The target is a HIT domain-containing protein from Chloroflexota, possibly a single domain of the full protein.

Target sequence: MGTWPTDYQEQLSGTKCSLCSEGRPEESGSRIRFYASETADAYLHSHGVQRGYVVVIWRGRHVVEPTDLSDEEAVDFWRDMTRVSRAMQEVYRPLKMNYQLLGNRVAHLHWILAPRFIDDVAPGDPLPGAGYHPFPEDEVRRDVAALREALLRKI

Starting minibinder, 86 residues: RSAYERALDEFWQEVVRYVEANKEEYGPDAIEEMLEEYVEQAEELLKELEERGEVEPGYTEADREYYLEVFREALNEELNHIFHPL

Backbone model:
Amino acid sequence: MGTWPTDYQEQLSGTKCSLCSEGRPEESGSRIRFYASETADAYLHSHGVQRGYVVVIWRGRHVVEPTDLSDEEAVDFWRDMTRVSRAMQEVYRPLKMNYQLLGNRVAHLHWILAPRFIDDVAPGDPLPGAGYHPFPEDEVRRDVAALREALLRKI
Amino acid sequence: RSAYERALDEFWQEVVRYVEANKEEYGPDAIEEMLEEYVEQAEELLKELEERGEVEPGYTEADREYYLEVFREALNEELNHIFHPL
């Protein structure tokens, strides 16, 4: 049983959009930025069901649907996501990456990327939507540094 | 729908509205405490229905435990969505 946020229609229109209003910060709540381009920011979450929960946030203007991007914007945003994913694959060496483009709670366009492991929290199924917990700060910082280093080596 | 299902659904909606409206006063670290508190209130709600005889024929305590587990799982998922929307 679930529900849409009470402000979801205002999120769609952009009159209430937390991602637009936050201004591309280096850190926001439980998120730490490790990648920035003209079209996207990528953040590692310090909380989750397991390590490596990343969001890749579209930047530039309020966009909800990927079909509202121009072809050039869509290619740039896809390239942002794949660069981030390659860095995550080097750092986490997962069995498989998961890629989600949903937006049911935050309408502003963003990818959710998560590494999957053979014995992870939900083998063979999508990661659960509950069970979020903080990770040790030192581990989060090491992951951020490793992701930044991986991105410097690529291309 | 049973009286339990209706009462729990209405309570779930009230809790979700309250938490969403007040989420800036709390953080994700409060989820476990909130969950325990609201599950206790849900149990009291079901016990009140039992005392009023508003239970289905054949009701047992196992049915109360089942509905509370379903309520707990649904609320836990929604609280995580509220505090971790990304």

The site spans the target's N-terminal loop (Met1 to Asp7), a largely hydrophobic pocket around Leu19, Arg31, Val106 and His110, nearby Arg105, and a loop from Gly129 to Tyr132. The binder meets it with helices 1 and 3 and its C-terminal tail. Each step makes swaps in the baseline, the best design so far. All structures, gains, losses and ties here are computed, not measured.

Q: Should W12F/E20Y/H84F be considered a predicted gain-of-binding variant?

A: Yes, it gains predicted binding and becomes the baseline. Binder Glu20 in helix 1 sits near the like-charged target Asp7, whereas Tyr20 hydrogen-bonds to it, plausibly relieving repulsion. In the tail, Phe84 keeps target Tyr132 and adds His47. Binder Phe12 covers less of the target's N-terminus than tryptophan, but binder Gln13 and Val16 now reach target Thr3.

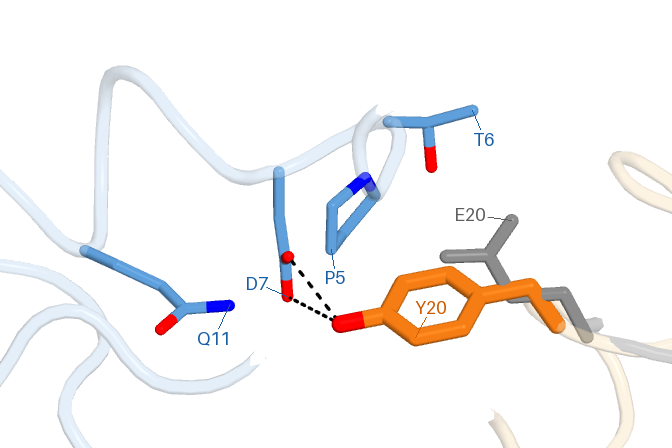
E20Y, with the old side chain gray, the new one orange, and target Pro5, Thr6, Asp7 and Gln11 blue. In every panel, a dashed line is a polar contact in that particular model; the text goes by what most predictions agree on, which may be fewer bonds.

Q: Is the A21D/E77G/L86M variant expected to hold onto the target as well as before?

A: No, it is expected to hold less well, and is dropped. No reliable complex emerges to explain why. Glycine may destabilize helix 3 and remove binder Glu77's contact with target Gly129.

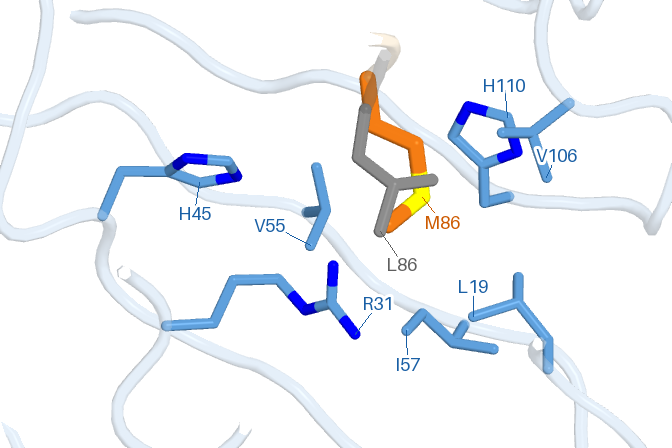
L86M among target residues including Leu19, Arg31, Val106 and His110.

Q: If L8Y were made, would you predict a stronger or weaker binder?

A: Neither; predicted binding is comparable, and the baseline stays. Tyrosine in helix 1 rests against target Met1, which leucine only grazes, to no evident benefit.

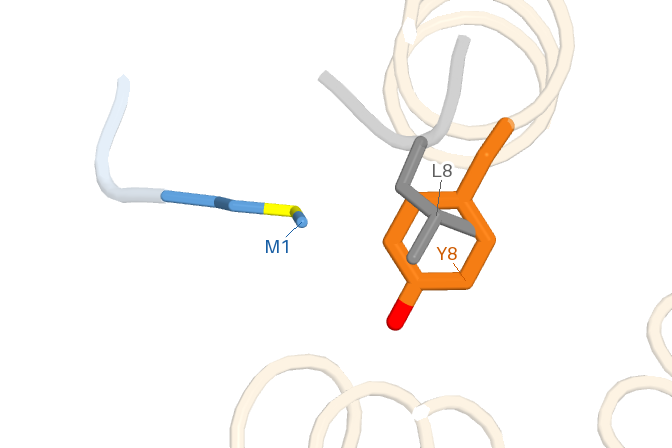
L8Y beside target Met1.

Q: Does E32R/N76E/L86M compromise predicted binding relative to the baseline?

A: No, it is a predicted improvement, and is kept. Binder Met86 retains leucine's pocket contacts and backbone hydrogen bond to target Tyr53, and its longer, flexible side chain also reaches target Ile57. In helix 3, Glu76 hydrogen-bonds to the target's Gly131 backbone, while Asn80 shifts its backbone partner from target Tyr132 to Gly129. Binder position 32 makes no lasting contact. The individual contributions cannot be separated.

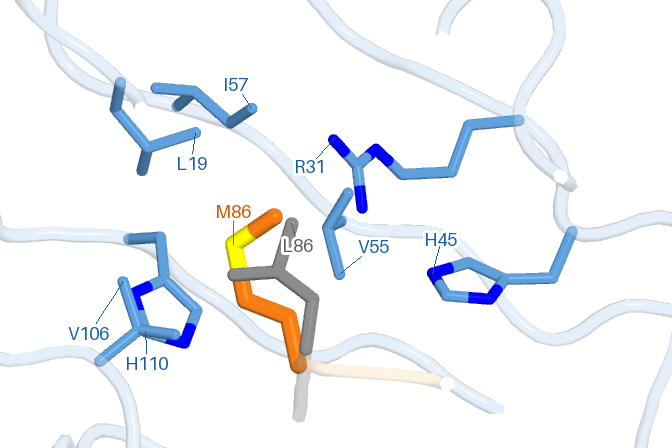
L86M with target residues including Leu19, Ile57 and Val106.

Q: Does E77D/N80D/H81N bring about stronger predicted binding than the baseline's?

A: No, predicted binding weakens greatly, and the swaps are discarded. The variant cannot be placed with confidence. The original helix 3 residues touch target Gly129, Tyr132 and Arg105, so shorter side chains and an added charge may disturb several contacts together.

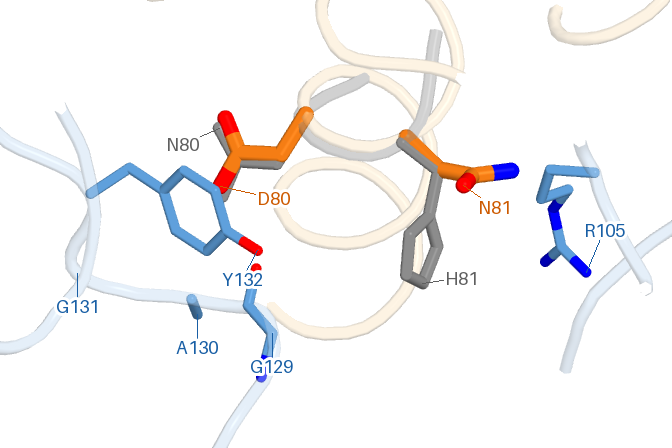
N80D/H81N laid onto the earlier design's pose, near target Arg105 and Gly129 to Tyr132.

Q: If the baseline acquired Q13I/E78D/N80A, which way would predicted binding move?

A: Sharply downward, by prediction, so the baseline stands. The bound arrangement is uncertain, but isoleucine and alanine cannot make the side-chain hydrogen bonds that binder Gln13 and Asn80 offer target Gly2, Thr3 and Gly129. Aspartate may also be too short for binder Glu78's salt bridge with target Arg105.

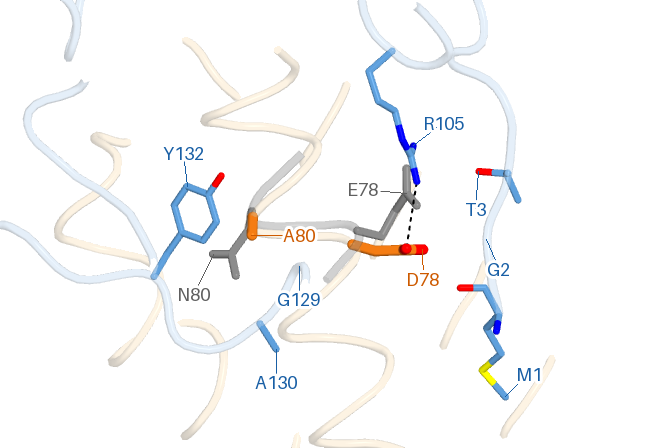
E78D/N80A with target residues including Thr3, Arg105, Gly129 and Tyr132.

Q: Should Q13E/K47E/N80Y/M86F count as a predicted gain-of-binding variant?

A: No, it loses much predicted binding and is set aside, with no trustworthy structure to inspect. A rigid phenylalanine may fit the pocket less readily than methionine, but the binder's hydrogen-bonding Gln13 and Asn80 change too.

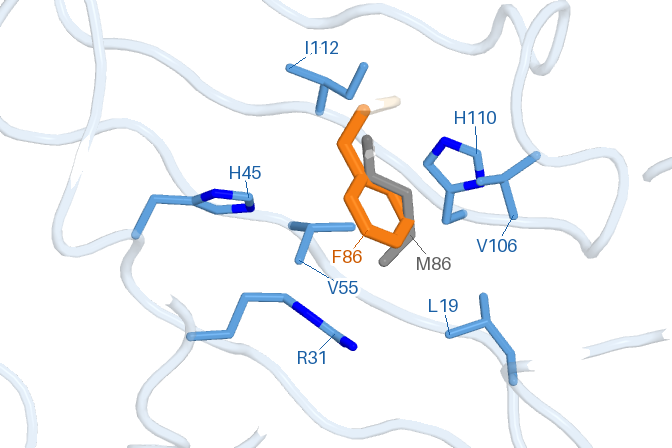
M86F among target residues including Leu19, Val55, His110 and Ile112.

Q: Does the R17H variant, as modelled, still hold onto the target as well?

A: Yes, and even better in the model, so it is carried forward. Like arginine, His17 in helix 1 lies against target Thr6, but it adds a hydrogen bond to Thr3. Its compact ring probably positions a nitrogen at a suitable distance while preserving the packing.

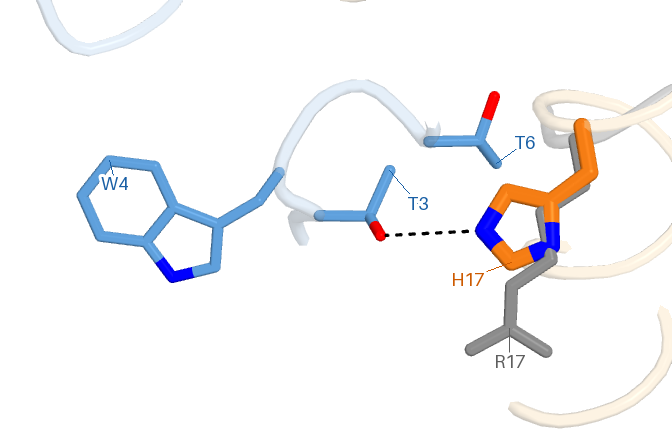
R17H beside target Thr3, Trp4 and Thr6.

Q: If D9M/H17N/H81A were made, would you expect a stronger or weaker binder?

A: Weaker, as computed, so it is not kept. Binder Asn17 loses the bond to target Thr3 and only brushes Thr6, and binder Gln13 and Val16 also lose contacts with Thr3. Binder Ala81 still meets target Arg105, and position 9 still scarcely reaches target Met1. A loosened helix 1 is one plausible explanation.

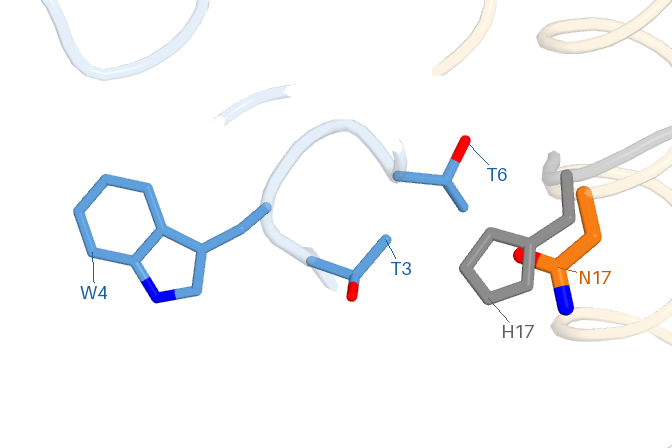
H17N beside target Thr3, Trp4 and Thr6.

Q: Does F71Y/E77Q/E78N compromise modelled binding?

A: No, modelled binding matches the baseline, which stays. These helix 3 positions keep their respective target partners, Met1, Gly129 and Arg105. Binder Asn78 replaces the salt bridge with a hydrogen bond, suggesting that a charge is not essential there.

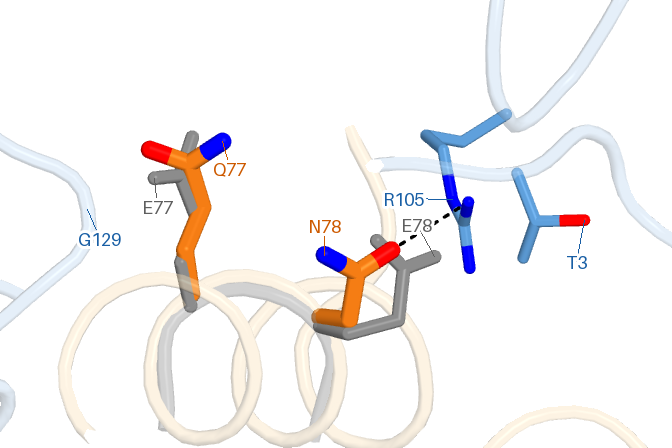
E77Q/E78N with target Thr3, Arg105 and Gly129.

Q: Does Y20E/H81W/M86I bring about stronger computed binding?

A: No, computed binding falls steeply, and the variant is dropped without a dependable bound structure. It returns an acid to the position facing target Asp7, adds bulk by target Arg105 and offers the pocket a branched side chain. Any of these could contribute.

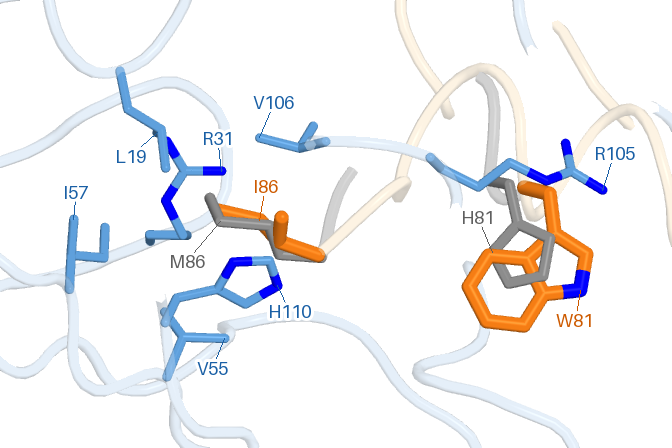
H81W/M86I with target residues including Leu19, Ile57, Arg105 and Val106.

Q: Suppose the baseline acquires L8I/D9E/A21D/H81Y: where does predicted binding move?

A: Upward, the prediction says, and this becomes the baseline. Binder Asp21 hydrogen-bonds to target Thr6, where alanine offers no lasting contact. Binder Ile8 and Glu9 settle against target Met1, and Tyr81 keeps the packing on target Arg105. Together these apparently outweigh the lost contacts of binder Gln13 with target Thr3 and binder Phe71 with Met1.

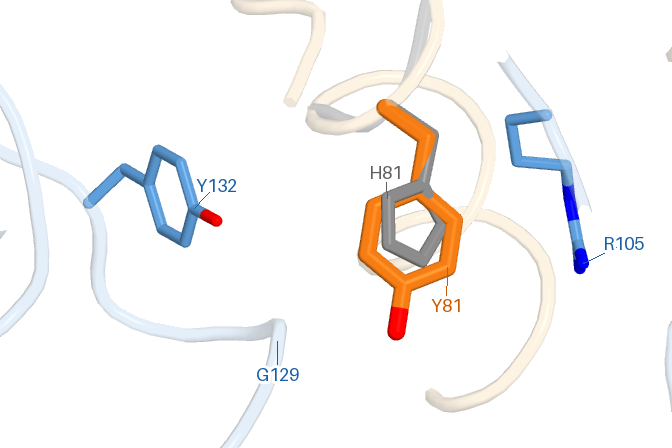
H81Y with target Arg105, Gly129 and Tyr132.

Q: Should V70R/E77Q/N80Y be considered a predicted gain in binding?

A: No, it loses predicted binding and is discarded. Binder Tyr80 bonds to the backbone of target Tyr132 instead of Gly129, binder Gln77 lacks the contact with target Ala130, and binder Glu76 releases target Gly131. Binder position 70 remains peripheral. Helix 3 seems to fit this loop less closely.

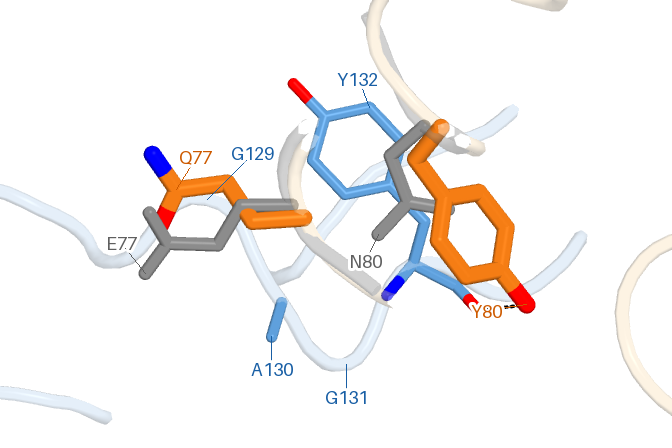
E77Q/N80Y along target Gly129 to Tyr132.

Q: Is the V16A/K47R variant predicted to hold on as well as before?

A: Yes, it is predicted to hold even better, and both swaps stay. Binder Ala16 touches target Thr3 less than valine does, but binder Gln13 regains hydrogen bonds to target Gly2 and Thr3, and binder Glu78 now meets Thr3. The smaller side chain may make room for them. Arg47 in helix 2 has no stable target contact, though an indirect effect is possible.

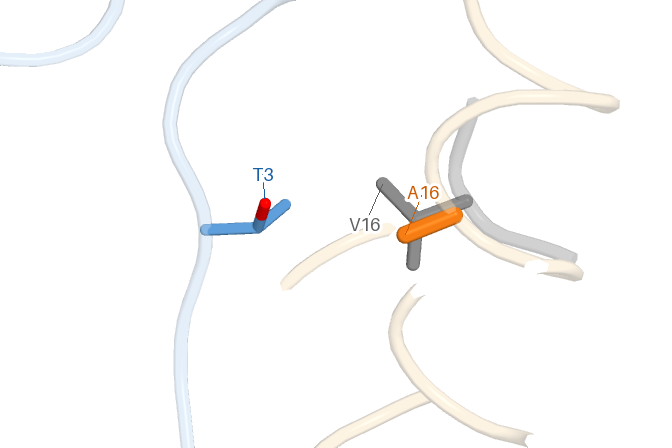
V16A beside target Thr3.

Q: If Y20E were made, would you predict a stronger or weaker binder?

A: Much weaker, by prediction, so tyrosine stays. Binder Tyr20 lies against target Pro5 and Asp7 and hydrogen-bonds to Asp7 and Gln11. Glutamate bonds to target Thr6 instead and brings its negative charge near Asp7, while binder His17 and Asp21 lose their bonds to target Thr3 and Thr6. This lone swap shows that the position matters, probably through both packing and charge.

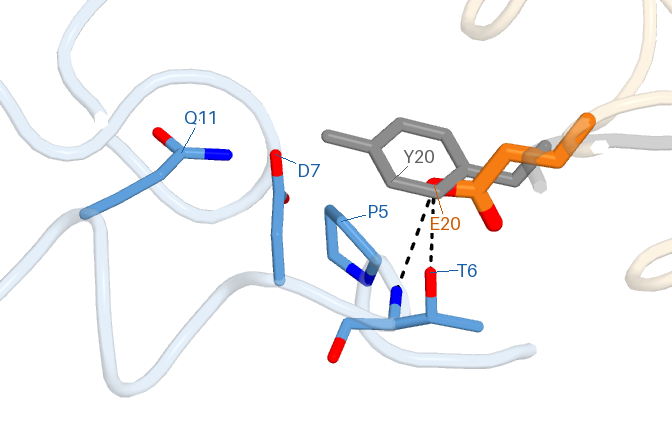
Y20E with target Pro5, Thr6, Asp7 and Gln11.

Q: Does A74R compromise predicted binding relative to the baseline?

A: Yes, predicted binding suffers, and alanine stays. Arg74 in helix 3 gains a hydrogen bond to the target's Met1 backbone, but binder Glu9 and Phe12 lose Met1, and Gln13 loses its bond to target Gly2. The long side chain appears to crowd the target's N-terminus away from helix 1.

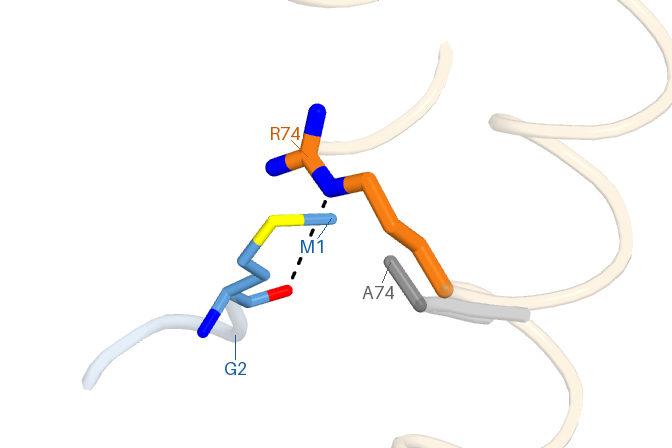
A74R beside target Met1 and Gly2.

Q: Does I8L/F12L/A74E/M86Q bring about stronger modelled binding?

A: No, modelled binding weakens severely, and the swaps are dropped. Binder Gln86 only skims the pocket, as might be expected of a polar amide among hydrophobic residues. Binder Glu74 bonds to target Met1, but binder Leu8 loses contact, and Leu12 and Gln13 no longer engage target Gly2 and Thr3. Both regions loosen, so no single swap can be blamed.

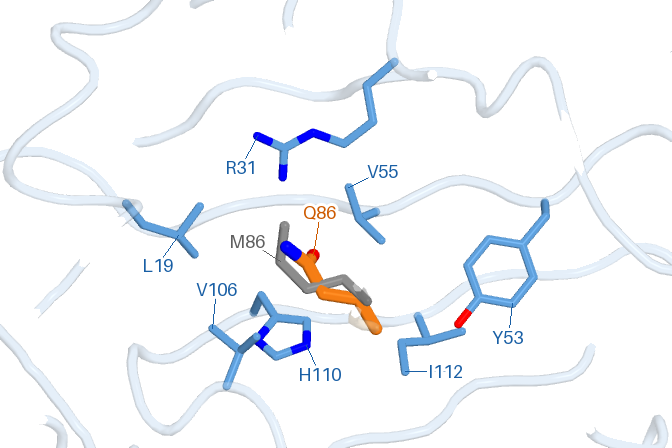
M86Q among target residues including Tyr53, Val106, His110 and Ile112.

The best design overall is the baseline formed at the V16A/K47R step, predicted to bind far better than the start. It carries L8I/D9E/W12F/V16A/R17H/E20Y/A21D/E32R/K47R/N76E/H81Y/H84F/L86M.

Final sequence: RSAYERAIEEFFQEVAHYVYDNKEEYGPDAIREMLEEYVEQAEELLRELEERGEVEPGYTEADREYYLEVFREALEEELNYIFFPM

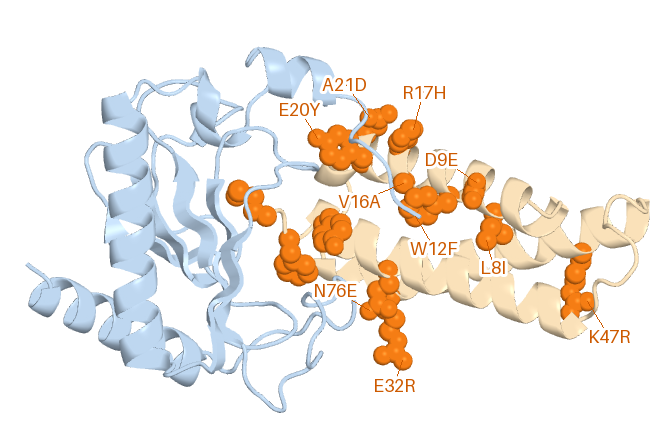
The final complex, with the target pale blue, the binder pale orange and side chains that differ from the start as orange spheres.

The predictions favor a helix 1 that follows the target's N-terminal loop closely. Single swaps give the clearest evidence, supporting binder Tyr20 against target Pro5 and Asp7, and binder His17 against target Thr3 and Thr6. Combined swaps suggest Phe12 for packing, Gln13 and Asp21 for hydrogen bonds, and a small residue at binder position 16.

Along the binder's helix 3 and tail, they favor a small Ala74, Glu76 and Asn80 bonding to the target's loop backbone, and a polar position 78 and aromatic Tyr81 beside target Arg105. Binder Phe84 rests on target His47 and Tyr132, and a flexible, hydrophobic Met86 fills the pocket.

They disfavor glutamate at binder position 20 and arginine at 74. Replacing Asn80, or putting phenylalanine, isoleucine or glutamine at 86, also accompanies predicted losses, though always alongside other swaps. Throughout, they favor new hydrogen bonds that leave most neighboring contacts intact.